Designing a nanobody against a bacterial thioesterase-like protein

The target is a bacterial fluoroacetyl-CoA-specific thioesterase-like domain-containing protein.

Target sequence: MDIEPGATAEVSTTVTPDRTADAMGNTGVLVLATPFLIGLLENAAHAVLAPHLPPGAGTVGTMVEMKHLAATPVGMKVRAKATLLETDGKRFLFGVEAWDDRDKVAEGRHERVLAPDIQKLVARAMKKAAV

Starting nanobody, numbered sequentially along the chain: QVQLVETGGGLVQPGGSLRLSCAASGFTISDYLFGWARQVPGKGLEWVSYIFTDGSTAYQDSVKGRFTISRDNAKSTVYLQMNSLKPEDTAVYYCATERGSFLSAVFLRSWGQGTQVTVSS

Here is the predicted structure of the unmutated complex.
């Protein structure tokens, strides 16, 4: 793959009620739920790699290490940034960070691994359920 | 069969606006990541924007603040609103999609035919 450490991407979203801790069963907690913030960080890392992936290839997340540092209320924008820290062409380690308008809301690391044939990976996983 | 059709291109003066549409058929788009890419004359294909299944978005730095990607899953359509257009935005714009629900990251497995955007005085 034609990608070097230091490559970055940023994704953003506005917090909606269906992505809050309230929507996950923590009634009245109308702030961005940690699982959705993790998803946003993964999307940032994906956006770094996607332009460089050959046809049929994908990446799989293998590690997430993240601190959720601040709450973001419904209606506020969150930005997540992934920076490629190191790679051997198959494993990709990212530094990940996120902010809202006021605070840094996340920091951590995320690892993705190249799956050269994503359909083959899925097919093997499906065979486990058939046994 | 996945089919994507881009519309909305044309000739516009610098500072103008265009809205591109990508009409999708043959699948339910809610499980799919969509992107816009462009072929600039004399250069390779470059990405412009993504919209993920969770509605989060990403933009190339040169278009941030000027372009907005959106999706309407009920109409099976993805849009690119392009404001404050510059001559450098002149390109053929392609809509593309991939299944993005988990780990698929094939660079835009299905492409449309493209739509020409020309920004000129």
């Amino acid at each position: 793959m034609d990608i070097e450490p230091g490559a970055t991407a940023e994704v953003s979203t506005t917090v909606t009620p269906d992505r809050t801790a309230d929507a996950m069963g923590n009634t009245g907690v109308l702030v961005l739920a940690t699982p959705f913030l993790i998803g946003l960080l993964e999307n940032a890392a994906h956006a770094v790699l996607a332009p460089h992936l050959p046809p049929g290839a994908g990446t799989v997340g293998t590690m997430v290490e993240m601190k959720h540092l601040a709450a973001t209320p419904v209606g506020m924008k969150v930005r997540a940034k992934a920076t490629l820290l190191e790679t051997d062409g198959k494993r990709f380690l990212f530094g990940v960070e996120a902010w809202d308008d006021r605070d840094k809301v996340a920091e951590g690391r995320h690892e993705r691994v190249l799956a050269p044939d994503i359909q083959k990976l899925v097919a093997r996983a499906m065979k486990k359920a058939a046994v | 069969q996945v089919q994507l059709v881009e519309t909305g291109g044309g000739l516009v003066q610098p500072g103008g606006s265009l809205r591109l549409s990508c009409a999708a058929s043959g699948f339910t788009i809610s499980d799919y990541l969509f992107g816009w890419a462009r072929q600039v004359p004399g250069k390779g294909l470059e990405w412009v924007s993504y919209i993920f299944t969770d509605g989060s978005t990403a933009y190339q730095d040169s278009v941030k603040g000027r372009f907005t990607i959106s999706r309407d899953n009920a109409k099976s359509t993805v849009y690119l609103q392009m404001n404050s257009l510059k001559p450098e935005d002149t390109a053929v714009y392609y809509c593309a999609t991939e299944r993005g629900s988990f780990l698929s990251a094939v660079f835009l497995r299905s492409w449309g035919q493209g739509t020409q955007v020309t920004v000129s005085s």

Every structure and binding verdict here is a prediction from a modeled interface, not a measurement.

1. Q: In the starting binder, Leu33 grazes target His46, while Gly100 and Phe102 in CDR3 make no stable contact. What does Leu33Asp/Gly100Ser/Phe102Gly do? A: It underperforms badly in silico, so the starting design remains the current lead. No reliable pose emerges to explain why, although residues with little target contact may still shape the binding loops.

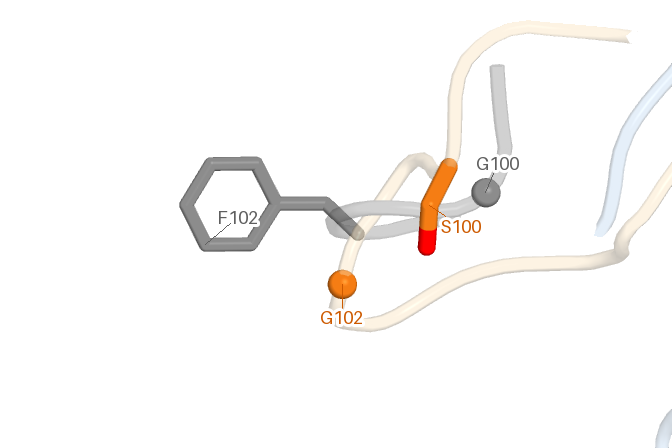
Phe102Gly and Gly100Ser on the earlier design's pose, with old side chains gray, new ones orange, and no target residue (blue elsewhere) near enough to draw. Only one of the repeated predictions is pictured each time, with dashes for its possible hydrogen bonds; some don't hold up in repeat predictions, and the text doesn't count them.

2. Q: Binder Phe52 in CDR2 rests against target Val11, Asn43 and His46. How does Phe52Leu fare? A: The mutation is predicted to be damaging and is dropped. The mutant cannot be placed with confidence. Leucine is still hydrophobic, so this site probably depends on the size and flat shape of the phenyl ring.

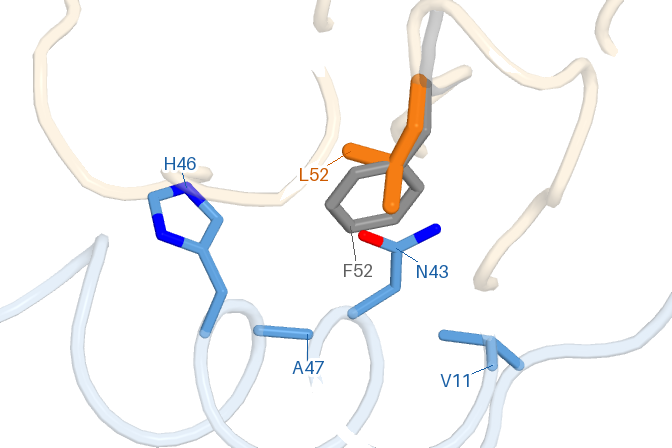
Phe52Leu on the earlier pose, beside target Val11, Asn43, His46 and Ala47.

3. Q: In CDR3, Leu103 brushes target Thr59, Val60, Gly61 and Arg112, Ser104 brushes target His46, and Leu108 has no lasting partner. What follows from Leu103Gly/Ser104Gly/Leu108Pro? A: This mutant outperforms the start in silico and becomes the current lead. Gly103 makes no stable contact, but the Gly104 backbone hydrogen-bonds to target Arg112, and Pro108 sits against target Gly56 and Ala57. Binder Val106 gains a backbone pairing with target Thr59. Glycine's freedom and proline's rigidity may together fit the loop to this strand.

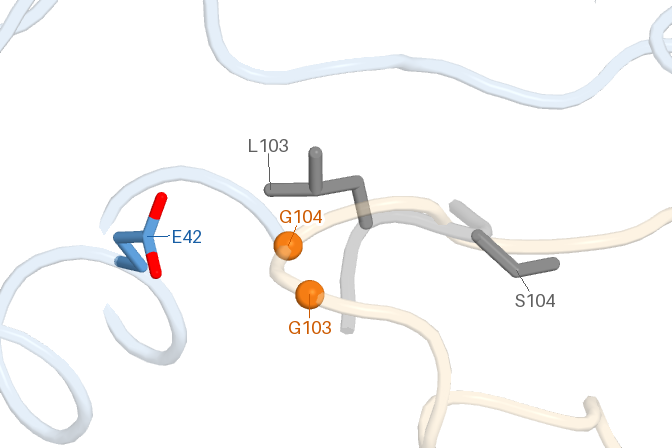
Ser104Gly and Leu103Gly near target Glu42, with the old binder laid onto the new pose.

4. Q: Binder Asp54 and Ser56 hydrogen-bond to target Asn43, and binder Glu98 to target His46. What about Asp54Glu/Ser56Tyr/Glu98Thr? A: The set is predicted to be severely damaging and is discarded. There is no trustworthy pose, but hydrogen bonds demand precise distances, and changing each side chain's reach plausibly disrupts them.

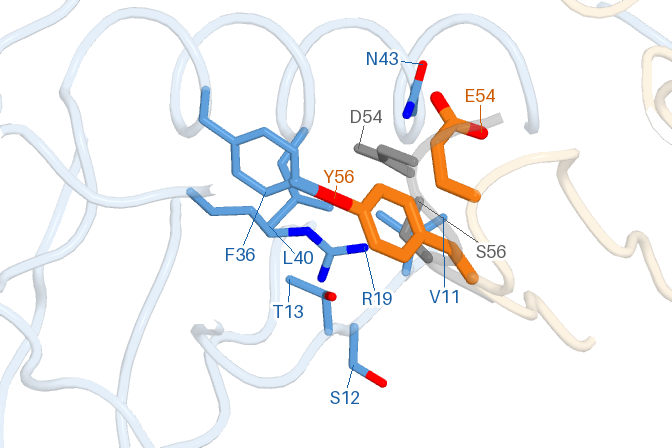
Ser56Tyr and Asp54Glu with target Val11, Ser12, Thr13, Arg19, Phe36, Leu40 and Asn43.

5. Q: In CDR1, Thr28 has no steady partner and Leu33 only skims target His46. How does Thr28Asn/Leu33Ile compare? A: The pair is predicted to be advantageous and joins the current lead. Neither position changes its contacts. Elsewhere, binder Pro108 reaches target Gly58, while binder Tyr50 loses target Ala47. These shifts do not clearly explain the gain.

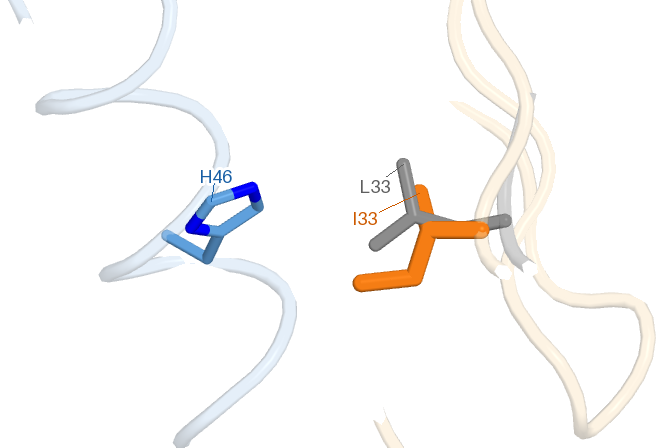
Leu33Ile beside target His46.

6. Q: Binder Ile33 grazes target His46, and Glu98 hydrogen-bonds to it. The Gly104 backbone now bonds to both target Gly61 and Arg112. What happens with Ile33Gln/Glu98Asn/Gly104Ile? A: It underperforms by a wide margin in silico and is set aside. Gln33 still grazes His46, but the shorter Asn98 loses its bond. Ile104 meets target Ile118, and binder Gly103 takes over the bonds to Gly61 and Arg112. Binder Val106 loses target Thr59 and His46, suggesting that the loop has slipped out of register.

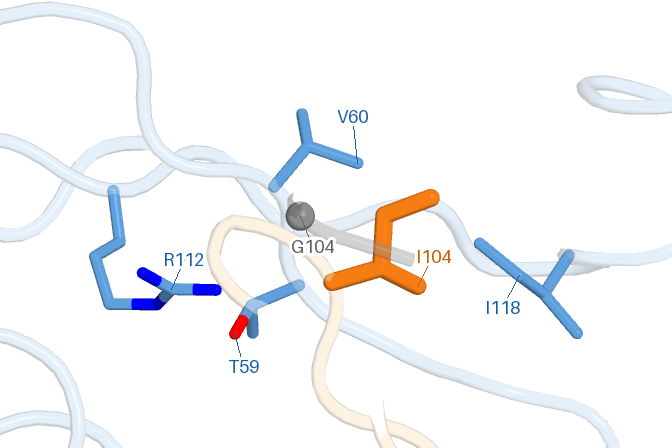
Gly104Ile with target Thr59, Val60, Arg112 and Ile118, the old binder laid onto the new pose.

7. Q: Binder Ile33 lies lightly on target His46, Gly104 bonds to target Gly61 and Arg112, and Pro108 covers target Gly56, Ala57 and Gly58. What does the reversion Ile33Leu/Gly104Ser/Pro108Leu bring? A: Heavy damage is predicted, and the current lead stands. Leu33 still grazes His46, Ser104 merely brushes target Thr59 and Arg112, and Leu108 has no stable contact. Binder Glu98 also loses its bond to His46. The CDR3 changes seem the likelier cause, though neither is tested alone.

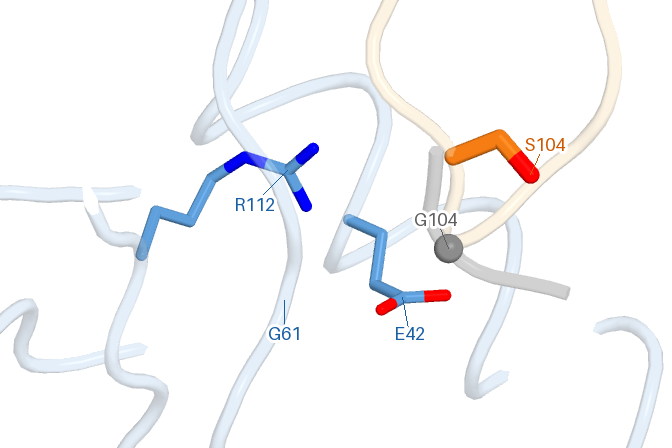
Gly104Ser with target Glu42, Gly61 and Arg112.

8. Q: Binder Tyr50 in CDR2 leans on target Ala50. What is the effect of Tyr50Met? A: In silico, the mutant outperforms the current lead and replaces it. Met50 contacts both target Ala47 and Ala50. A flexible, nonpolar side chain probably follows this alanine-lined helix face better than a rigid ring does, and as a single mutation it earns the credit.

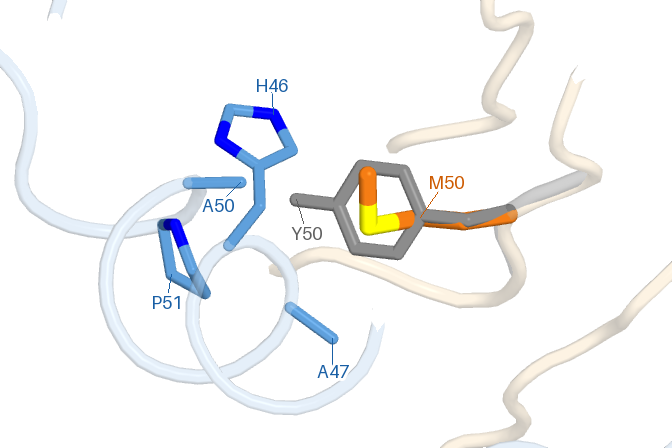
Tyr50Met with target His46, Ala47, Ala50 and Pro51.

9. Q: In CDR2, Met50 contacts target Ala47 and Ala50, Phe52 contacts target Val11, Asn43 and His46, and Tyr59 skims target Glu10. Where does Met50Tyr/Phe52Thr/Tyr59Asn land? A: It underperforms sharply in silico and is not kept. No dependable pose is found. Undoing Met50 and shrinking Phe52 are both plausible costs given the single mutants, while the share of Asn59 is unknown.

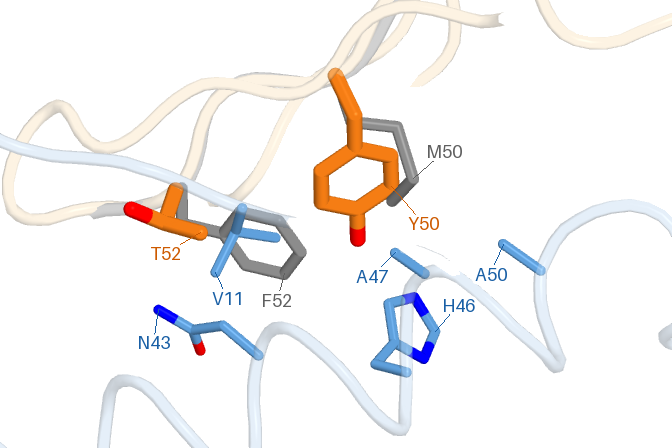
Phe52Thr and Met50Tyr on the earlier pose, with target Val11, Asn43, His46, Ala47 and Ala50.

10. Q: Binder Gly55 in CDR2 brushes target Ser12 and Thr13, and Pro108 lies on target Gly56 through Gly58. What comes of Gly55Asn/Pro108Leu? A: The pair is predicted to be very damaging and is dropped. Asn55 keeps the same light contacts, but Leu108 has no steady partner. Binder Gly104 and Val106 lose their backbone pairings with target Gly61 and Thr59, so proline may help hold the loop in place.

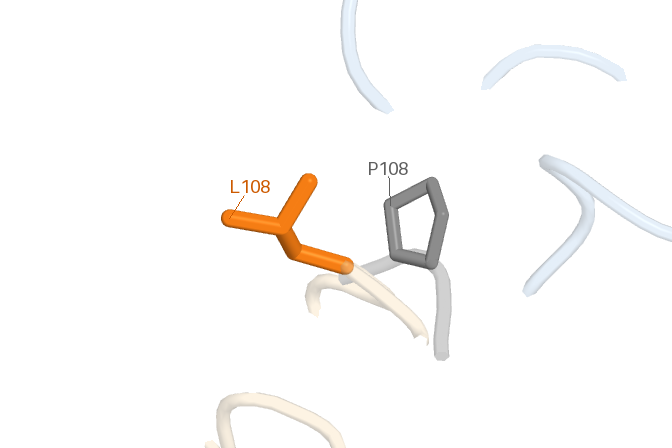
Pro108Leu, with the old binder laid onto the new pose and no target residue close enough to draw.

11. Q: Binder Gly104 bonds to target Gly61 and Arg112. Arg109, also in CDR3, rests on target Ala50 and hydrogen-bonds to its backbone. How does Gly104Asp/Arg109Leu do? A: It underperforms greatly in silico, leaving the current lead in place. Asp104 still bonds to Gly61 and Arg112 and touches target Val60, but its negative charge sits near target Glu42. Leu109 loses Ala50, and the pairing of binder Val106 with target Thr59 disappears. Repulsion and lost hydrogen bonds may both contribute.

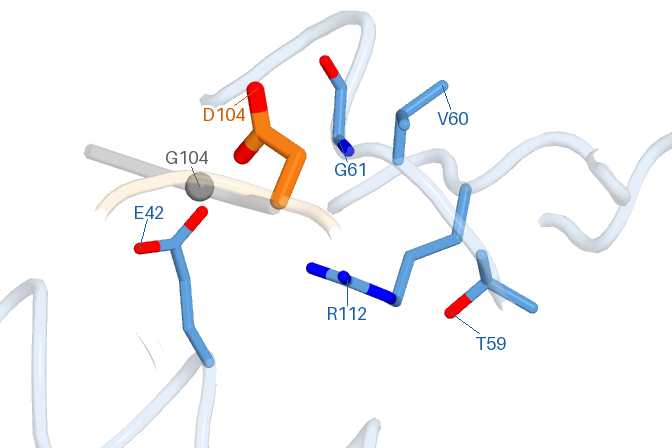
Gly104Asp with target Glu42, Thr59, Val60, Gly61 and Arg112.

12. Q: Binder Ala105 in CDR3 skims target Thr59, Val60 and Arg112, while Arg109 holds target Ala50. What about Ala105Phe/Arg109Leu? A: The prediction is again strongly damaging, and neither mutation is kept. Phe105 reaches target Ile118 and Val122, but Leu109 makes no stable contact, and binder Gly104 loses its bonds to target Gly61 and Arg112. The added hydrophobic contact apparently cannot repay those losses.

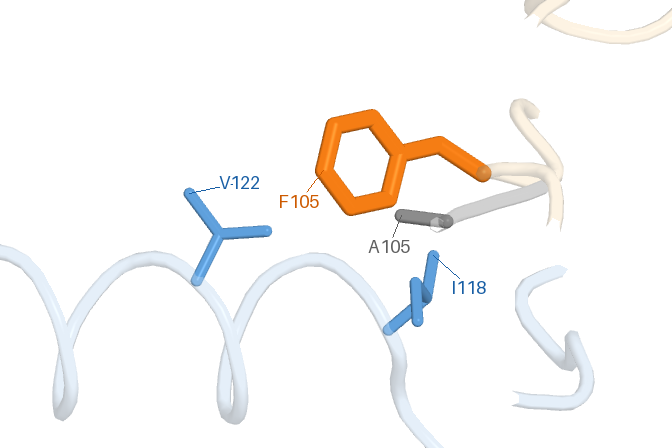
Ala105Phe with target Ile118 and Val122, the old binder laid onto the new pose.

13. Q: Binder Ala58 in CDR2 sits against target Val11. What does Ala58Leu do? A: This single mutation is predicted to be highly damaging and is discarded. The pose becomes uncertain. A methyl group may be all that fits here, with leucine forcing CDR2 away from the target strand.

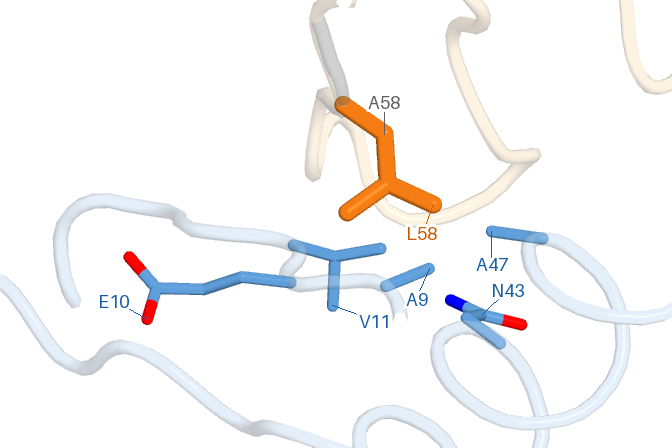
Ala58Leu on the earlier pose, with target Ala9, Glu10, Val11, Asn43 and Ala47.

14. Q: Binder Ser56 touches target Thr13 and bonds to Asn43, Gly104 bonds to target Gly61 and Arg112, and Pro108 covers target Gly56 through Gly58. How does Ser56Asn/Gly104Asp/Pro108Val fare? A: It underperforms markedly in silico, and the current lead stays. Asn56 hydrogen-bonds to target Thr13, Arg19 and Asn43, and Asp104 forms a salt bridge with Arg112. However, Asp104 again approaches target Glu42, and Val108 has no steady contact. Binder Asp54 loses its bond to Asn43, and binder Val106 its pairing with target Thr59. These costs seem to outweigh the new bonds.

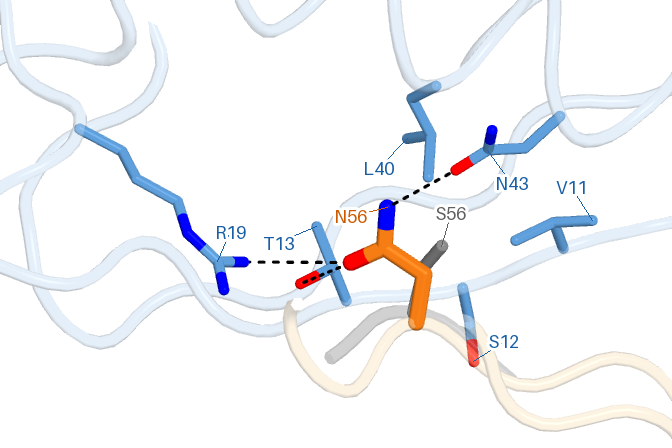
Ser56Asn with target Val11, Ser12, Thr13, Arg19, Leu40 and Asn43.

15. Q: Binder Phe52 rests on target Val11, Asn43 and His46, Asp54 bonds to target Arg19 and Asn43, and Gly104 to target Gly61 and Arg112. What results from Phe52Trp/Asp54Lys/Gly104Lys? A: Severe damage is predicted, and the mutant is dropped. With no credible pose, causes are speculative: tryptophan may be too bulky, and each lysine would bring positive charge near a target arginine.

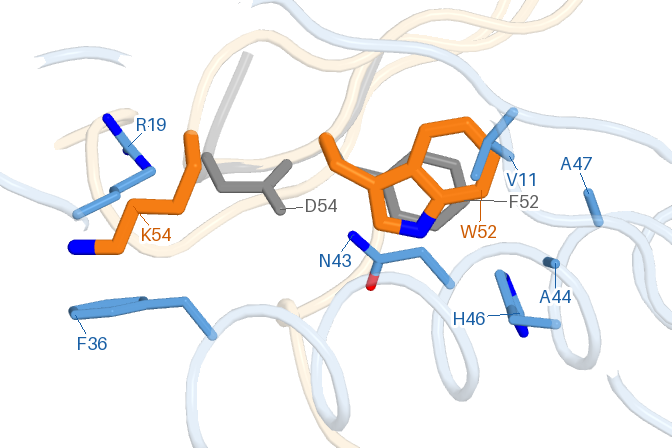
Phe52Trp and Asp54Lys on the earlier pose, with target Val11, Arg19, Phe36, Asn43, Ala44, His46 and Ala47.

The best design overall is mutant 8, carrying Thr28Asn/Leu33Ile/Tyr50Met/Leu103Gly/Ser104Gly/Leu108Pro. It far outperforms the start in silico, with a confidently modeled interface.

Final sequence: QVQLVETGGGLVQPGGSLRLSCAASGFNISDYIFGWARQVPGKGLEWVSMIFTDGSTAYQDSVKGRFTISRDNAKSTVYLQMNSLKPEDTAVYYCATERGSFGGAVFPRSWGQGTQVTVSS

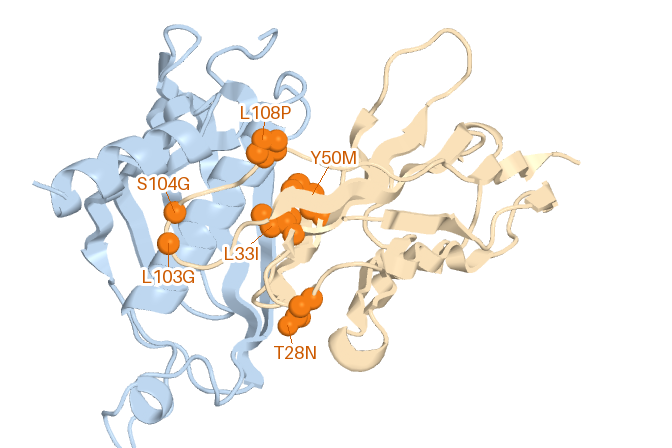
The final complex, with the target pale blue, the binder pale orange, and side chains that differ from the start as orange spheres.

What does this target want from a binder? Against its helix from Asn43 to Ala50, neighboring Pro51 and the strand at Val11, the predictions favor closely fitted nonpolar side chains: binder Trp47, flexible Met50, aromatic Phe52 and small Ala58. Around them, they favor keeping binder Asp54 and Ser56 bonded to target Asn43, Glu98 to target His46, and Arg109 to the backbone of target Ala50.

They also favor backbone pairing, of binder Thr57 with target Ser12, and of binder Gly104 and Val106 with target Gly61 and Thr59. Glycine at binder position 104 and proline at 108 appear to support that CDR3 shape, with binder Phe107 resting on target Ile118, though this evidence comes from combined mutations.

The predictions argue against resizing Phe52, enlarging Ala58, placing negative charge near target Glu42, and trading the CDR3 backbone bonds for extra side-chain contact.